Student: A phenylalanine on one of the target's strands lies among several aromatic rings of this nanobody. The target is a WYL domain-containing protein from Alphaproteobacteria.

Target sequence: MSSTYELIARAIIERQQVLCFYQGHPRAICPAILGHTNGQEYTLAFQFAGGSSKGLPPEGEWKCFKLAEMSNVELRIGEWHEGSSHRERQQCVKVVDLDVNPFSPYEPRRRVQSKSRSVRPKP

Starting nanobody: QVQLQESGGGLVQAGGSLRLSCAASERNIKVLFDGWYRQAPGKEREFVATIFRINAIYYADSVKGRFTISRDNAKNTVYLQMNSLKPEDTAVYYCAAFIFYQGREREYWGQGTQVTVSS

This is the structural model for those sequences.
Amino acid sequence: MSSTYELIARAIIERQQVLCFYQGHPRAICPAILGHTNGQEYTLAFQFAGGSSKGLPPEGEWKCFKLAEMSNVELRIGEWHEGSSHRERQQCVKVVDLDVNPFSPYEPRRRVQSKSRSVRPKP
Amino acid sequence: QVQLQESGGGLVQAGGSLRLSCAASERNIKVLFDGWYRQAPGKEREFVATIFRINAIYYADSVKGRFTISRDNAKNTVYLQMNSLKPEDTAVYYCAAFIFYQGREREYWGQGTQVTVSS
């Protein structure tokens, strides 16, 4: 598993935001699902700020990130963005390792551990 | 409420230099990342450079070695030092920033500043 994989897994478990550079744009995302597609590491994440090739809608957008293409992966404590819709048929991550949803319909190979974050709310 | 204001554009001869600035209007902001984009007439807007809060810096291949992005956090200002300018650098330059302000994180864009490089 890559170092990026371990950071994304931590972000899912602790519900942290991730800042990164991906495909020519800075991005702010909330990763929800982590695993593998055709032997490569992927995460399905909700992007709530930054750029994309076609522009980001004001409400944000679910996107598929190939971990090998992510740079400057930083975790930060901030508002968690669950996204506006559920993805009953996500196909980004074919072999699901982790899902932020403890009742995931994708049978994740790893369980999300209940770990409290000791973090004061932002004002 | 946060506004970004670019300055420093203008006309310069090829081989010359310009320094662009982008200042945020509000105090007590936290800039998580910001950077520069440009748009030449008849072309799509393209990425130029970005700097993250922890000083990770990325450039488009076309400007590497000639342009330098930096930030003065005390002034809430990001800079683009443009050296060895070429006519193909002619464009409107926009700054954009992802900013935490008053409990919310949002992306802001400036109105742009013209850079014209003559031969």

Tutor: That is the target's Phe21, numbering sequentially along each chain, with no antibody scheme. Every structure and outcome here is computed, not measured.

Student: The first round changes the binder's phenylalanine 52 to leucine and glutamate 105 to lysine. What happens?

Tutor: The variant ranks far lower than the start. In CDR2, Phe52 originally rests against the target's Cys20, Phe21, Pro26 and Asn72. In CDR3, Glu105 hydrogen-bonds to target Gln17 and forms a salt bridge with Arg76. The variant cannot be placed reliably, and either the lost ring or the reversed charge could be responsible.

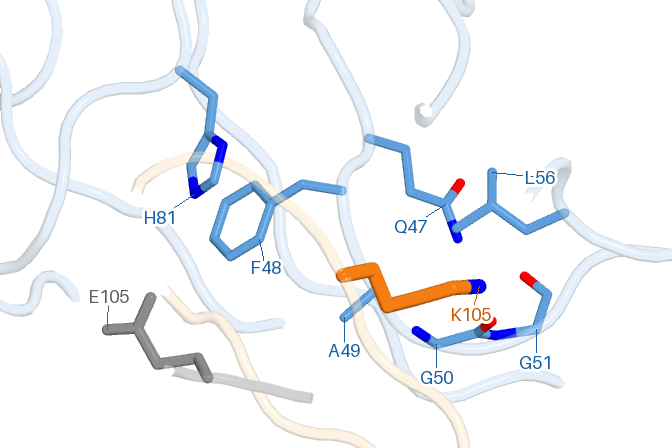
Glutamate 105 (gray) to lysine (orange), overlaid on the earlier pose, with target residues including Phe48 and His81 in blue. Only one of the repeated predictions is pictured each time, with dashes for its possible hydrogen bonds; some don't hold up in repeat predictions, and the text doesn't count them.

Student: What about phenylalanine 52 to valine?

Tutor: It is a far poorer predicted binder, with no dependable pose. Valine is hydrophobic, but probably too short to span the patch the ring covers.

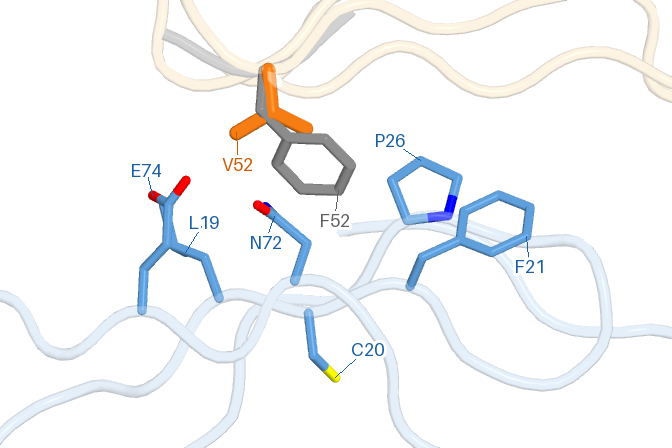
Phenylalanine 52 to valine, overlaid on the earlier pose near target Cys20, Phe21 and Pro26.

Student: And phenylalanine 98 to tyrosine, in CDR3?

Tutor: That is computed to be strongly unfavorable. Phe98 nestles among the target's Leu19, Ala28, Phe48 and Ala49. The new placement is uncertain, but a hydroxyl may be hard to accommodate in such nonpolar surroundings.

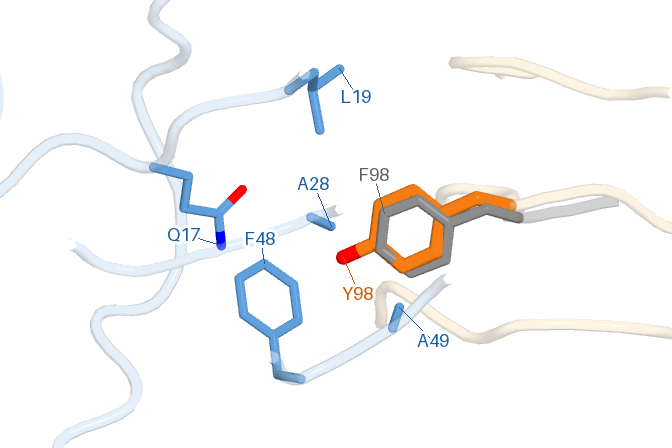
Phenylalanine 98 to tyrosine, with target Leu19, Ala28, Phe48 and Ala49.

Student: Leucine 32 to asparagine in CDR1, with phenylalanine 52 to asparagine?

Tutor: The pair ranks far lower and yields no trustworthy pose. Leu32 normally leans on the target's Arg76. Both changes put polar amides where hydrophobic side chains made contact, so either may contribute.

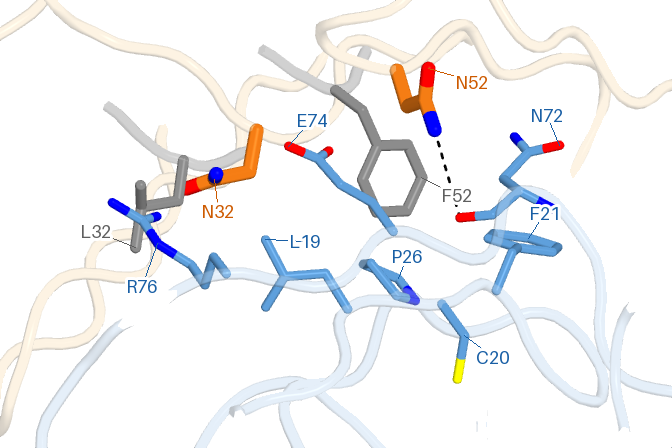
Leucine 32 and phenylalanine 52 to asparagine, with target Phe21, Pro26 and Arg76.

Student: How does phenylalanine 52 to leucine fare alone?

Tutor: It ranks far below the start, again without a settled pose. This change therefore suffices for a large loss, and the first round tells us little about lysine. Leucine presumably cannot replace the flat aromatic face.

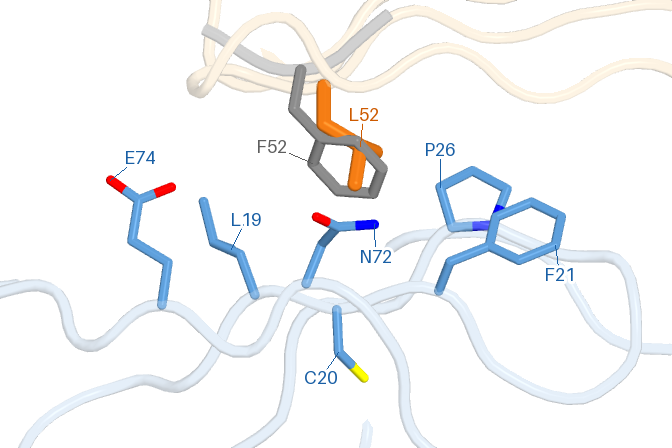
Phenylalanine 52 to leucine, with target Cys20, Phe21 and Pro26.

Student: Glutamate 105 to aspartate?

Tutor: It ranks about level, so the start remains the running best. The shorter acid keeps the bonds to target Gln17 and Arg76 and no longer sits near the like-charged Glu79. The binder's Arg53 gains a salt bridge to target Glu74, without clear net benefit.

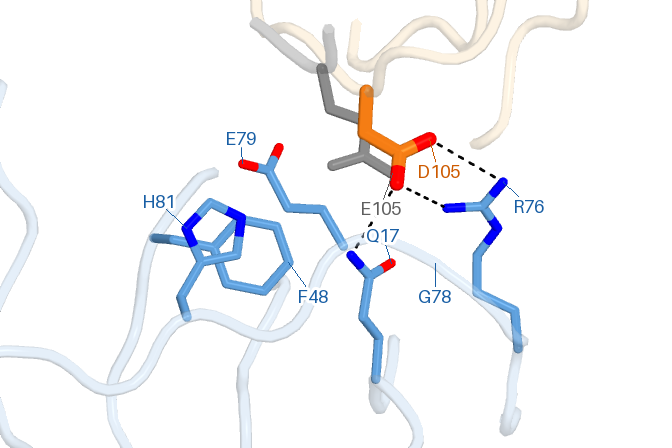
Glutamate 105 to aspartate, with target Gln17, Arg76 and Glu79.

Student: Threonine 50 to alanine in CDR2, with glutamate 107 to asparagine in CDR3?

Tutor: This is a poorer predicted binder. Beforehand, Thr50 touches the target's Phe21 and Glu107 touches its Gly50; afterward, the arrangement is uncertain. Alanine may leave a gap, but the two effects cannot be separated.

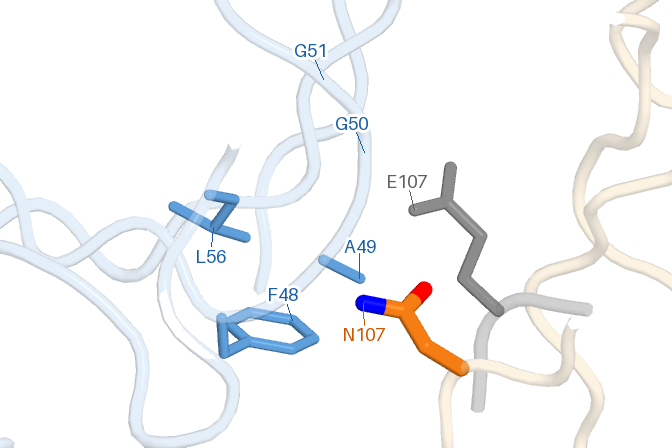
Glutamate 107 to asparagine, with target Ala49, Gly50 and Gly51.

Student: Isoleucine 54 to asparagine, in CDR2?

Tutor: It ranks far higher and becomes the running best. Isoleucine lay against the target's charged Glu74, whereas asparagine hydrogen-bonds to its Asn72, which loses contact with binder Phe52. The binder's Arg53 now pairs with Glu74 and lies along target Arg76, despite their like charges. A polar side chain seems to suit this polar edge.

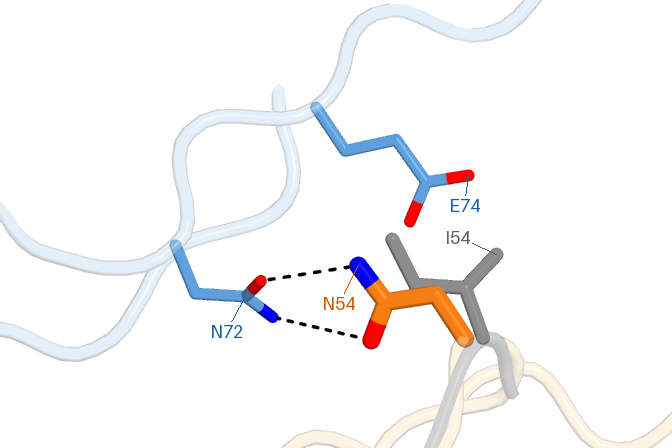
Isoleucine 54 to asparagine, with target Asn72 and Glu74.

Student: Keeping Asn54, what about phenylalanine 52 to tryptophan and tyrosine 58 to tryptophan?

Tutor: Together they are computed to be strongly unfavorable, leaving no reliable pose. Both original CDR2 rings touch the target's Phe21, and Tyr58 also meets its Ser71 and Asn72. Larger rings may crowd this cluster.

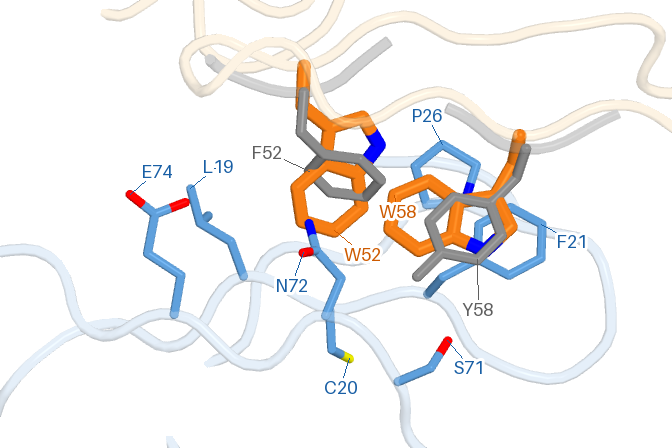
Phenylalanine 52 and tyrosine 58 to tryptophan, with target Phe21, Ser71 and Asn72.

Student: Threonine 50 to tyrosine, with glutamate 107 to isoleucine?

Tutor: That ranks far lower. In the running best, Thr50 fits against target Phe21 and Pro26, and Glu107 hydrogen-bonds to the backbone of target Gly50. Tyrosine may be too bulky, and isoleucine's side chain cannot hydrogen-bond, though no firm pose is available to check either idea.

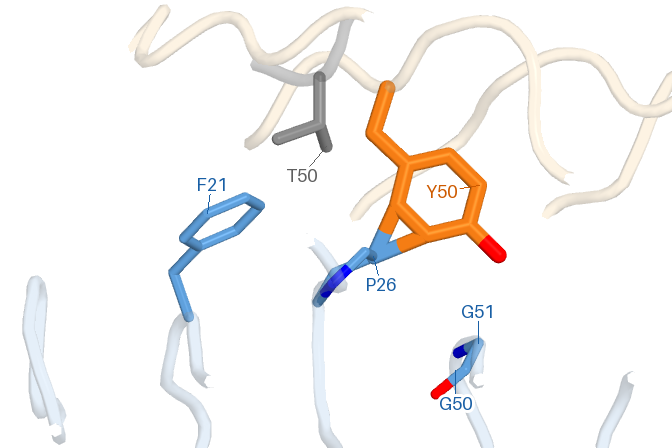
Threonine 50 to tyrosine, with target Phe21 and Pro26.

Student: Lysine 30 to threonine in CDR1, with asparagine 55 to glycine in CDR2?

Tutor: The result is a better predicted binder, and both changes carry forward. Neither position touches the target consistently, before or after, and binder Arg53 stops resting on target Arg76. The contacts do not explain the gain.

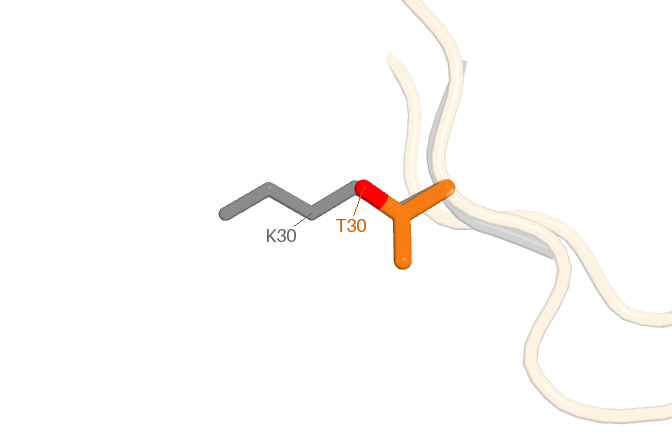
Lysine 30 to threonine, with no target residue close enough to draw.

Student: Phenylalanine 52 to tyrosine?

Tutor: It ranks lower than the running best. Tyrosine keeps the contacts with target Cys20 and Pro26 and adds a hydrogen bond to the Cys20 backbone, but loses Phe21. The new bond apparently does not repay the lost contact between rings.

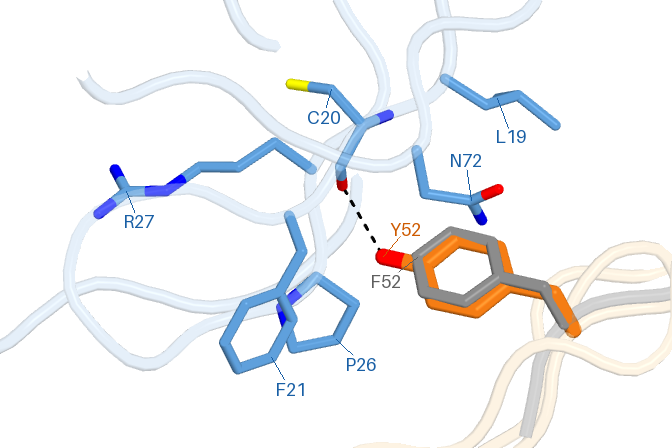
Phenylalanine 52 to tyrosine, with target Cys20, Phe21 and Pro26.

Student: Phenylalanine 98 to leucine and phenylalanine 100 to valine, both in CDR3?

Tutor: The pair is computed to be favorable and joins the running best. Leu98 keeps only target Ala49 from the old ring's partners, while position 100 just grazes target Arg76 either way. The binder's Phe52 now reaches target Leu19, and its Arg53 returns against Arg76. Smaller side chains may let CDR2 settle closer, but neither change can be credited alone.

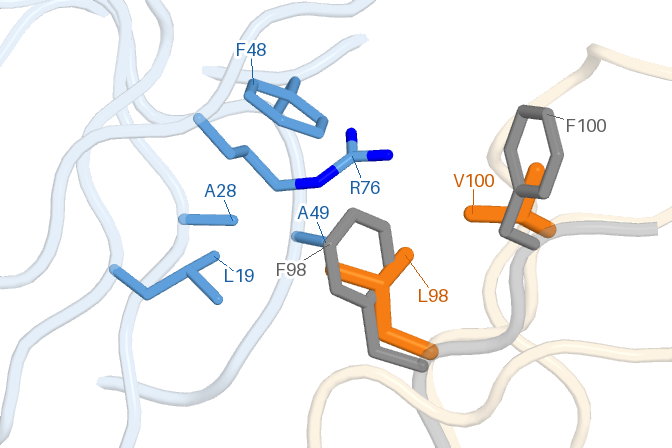
Phenylalanine 98 to leucine and phenylalanine 100 to valine, with target Leu19, Ala49 and Arg76.

Student: Glutamate 105 to leucine, with glutamate 107 to proline?

Tutor: This variant ranks lower. Leu105 touches the target's Phe48 but gives up bonds to its Gln17, Arg76 and Glu79 backbone. Pro107 only brushes target Ala49, losing the bond to Gly50. The binder's Arg53 also loses its salt bridge. New contacts, from binder Leu32 to target Leu19 and binder Tyr37 to target His25, seem insufficient compensation.

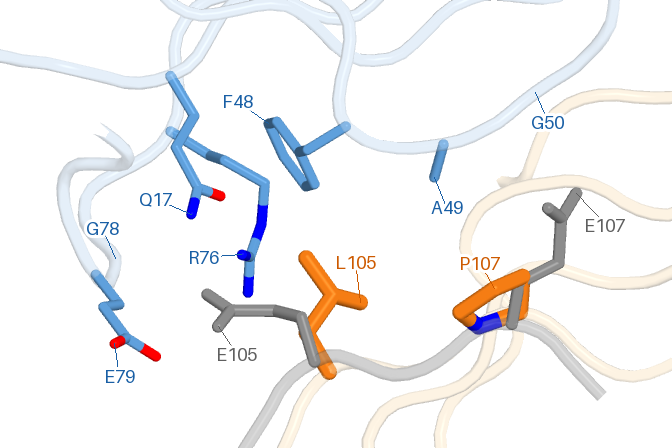
Glutamate 105 to leucine and glutamate 107 to proline, with target Gln17, Phe48, Gly50 and Arg76.

Student: Phenylalanine 33 to serine in CDR1, with arginine 106 to leucine in CDR3?

Tutor: That gives a far poorer predicted binder. Phe33 covers the target's Pro26, Arg27 and Gly50, whereas serine scarcely reaches Pro26. The nanobody shifts, and its Phe47, Phe52 and Arg53 lose contacts. Position 106 has no lasting target contact in either form, so the missing ring is the likelier cause, though it is not isolated.

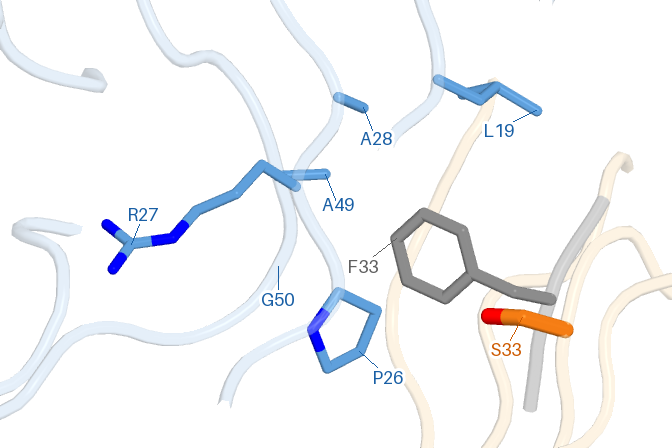
Phenylalanine 33 to serine, with target Pro26, Arg27 and Gly50.

Student: Threonine 50 to valine?

Tutor: The ranking is essentially unchanged, so threonine stays. Similarly shaped valine touches the same target Phe21 and Pro26, although binder Arg53 slips off target Arg76. Shape seems to matter more here than the hydroxyl.

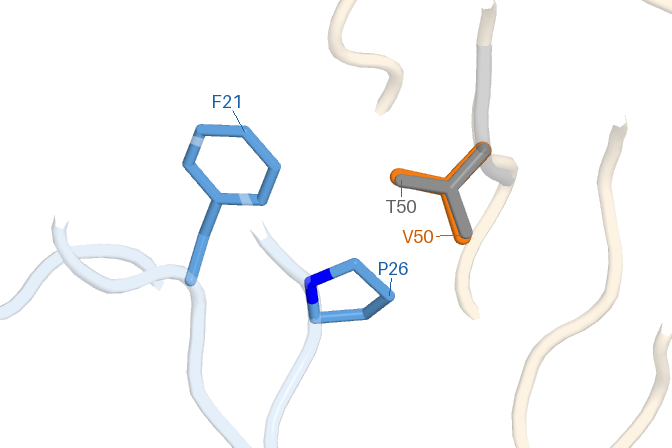
Threonine 50 to valine, with target Phe21 and Pro26.

Student: Which design is best overall?

Tutor: The one carrying Thr30, Asn54, Gly55, Leu98 and Val100. It ranks far higher than the start, and its interface is predicted with confidence.

Its sequence: QVQLQESGGGLVQAGGSLRLSCAASERNITVLFDGWYRQAPGKEREFVATIFRNGAIYYADSVKGRFTISRDNAKNTVYLQMNSLKPEDTAVYYCAALIVYQGREREYWGQGTQVTVSS

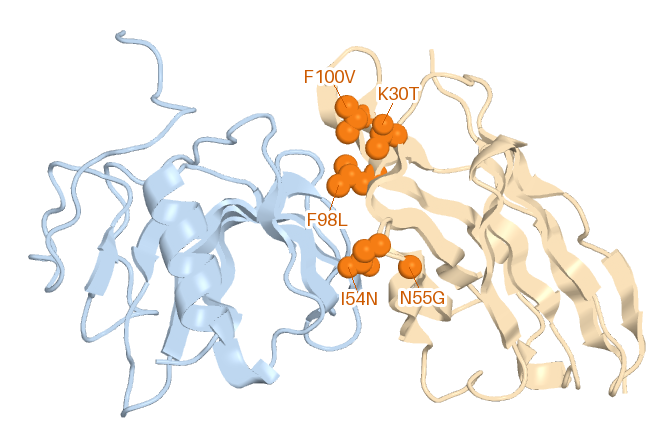
The final complex, with the target pale blue, the binder pale orange and side chains that differ from the start as orange spheres.

Student: What does this target want from a binder?

Tutor: The predictions favor aromatic cover around the target's Phe21 and Pro26, supplied by the binder's Phe33, framework Phe47, Phe52 and Tyr58. The evidence is clearest at 52, where phenylalanine outranks valine, leucine and tyrosine. Nearby, position 50 suits a small branched side chain.

At the polar edges, they favor binder Asn54 facing target Asn72, Arg53 pairing with target Glu74, an acid at 105 meeting target Gln17 and Arg76, and Glu107 reaching the target's Gly50 backbone. Binder position 98 suits a nonpolar side chain, with leucine favored alongside Val100.

They argue against tyrosine at 98 and isoleucine at 54. Judging from paired changes only, they also disfavor tryptophans at 52 and 58, losing the ring at 33, and removing the acids at both 105 and 107.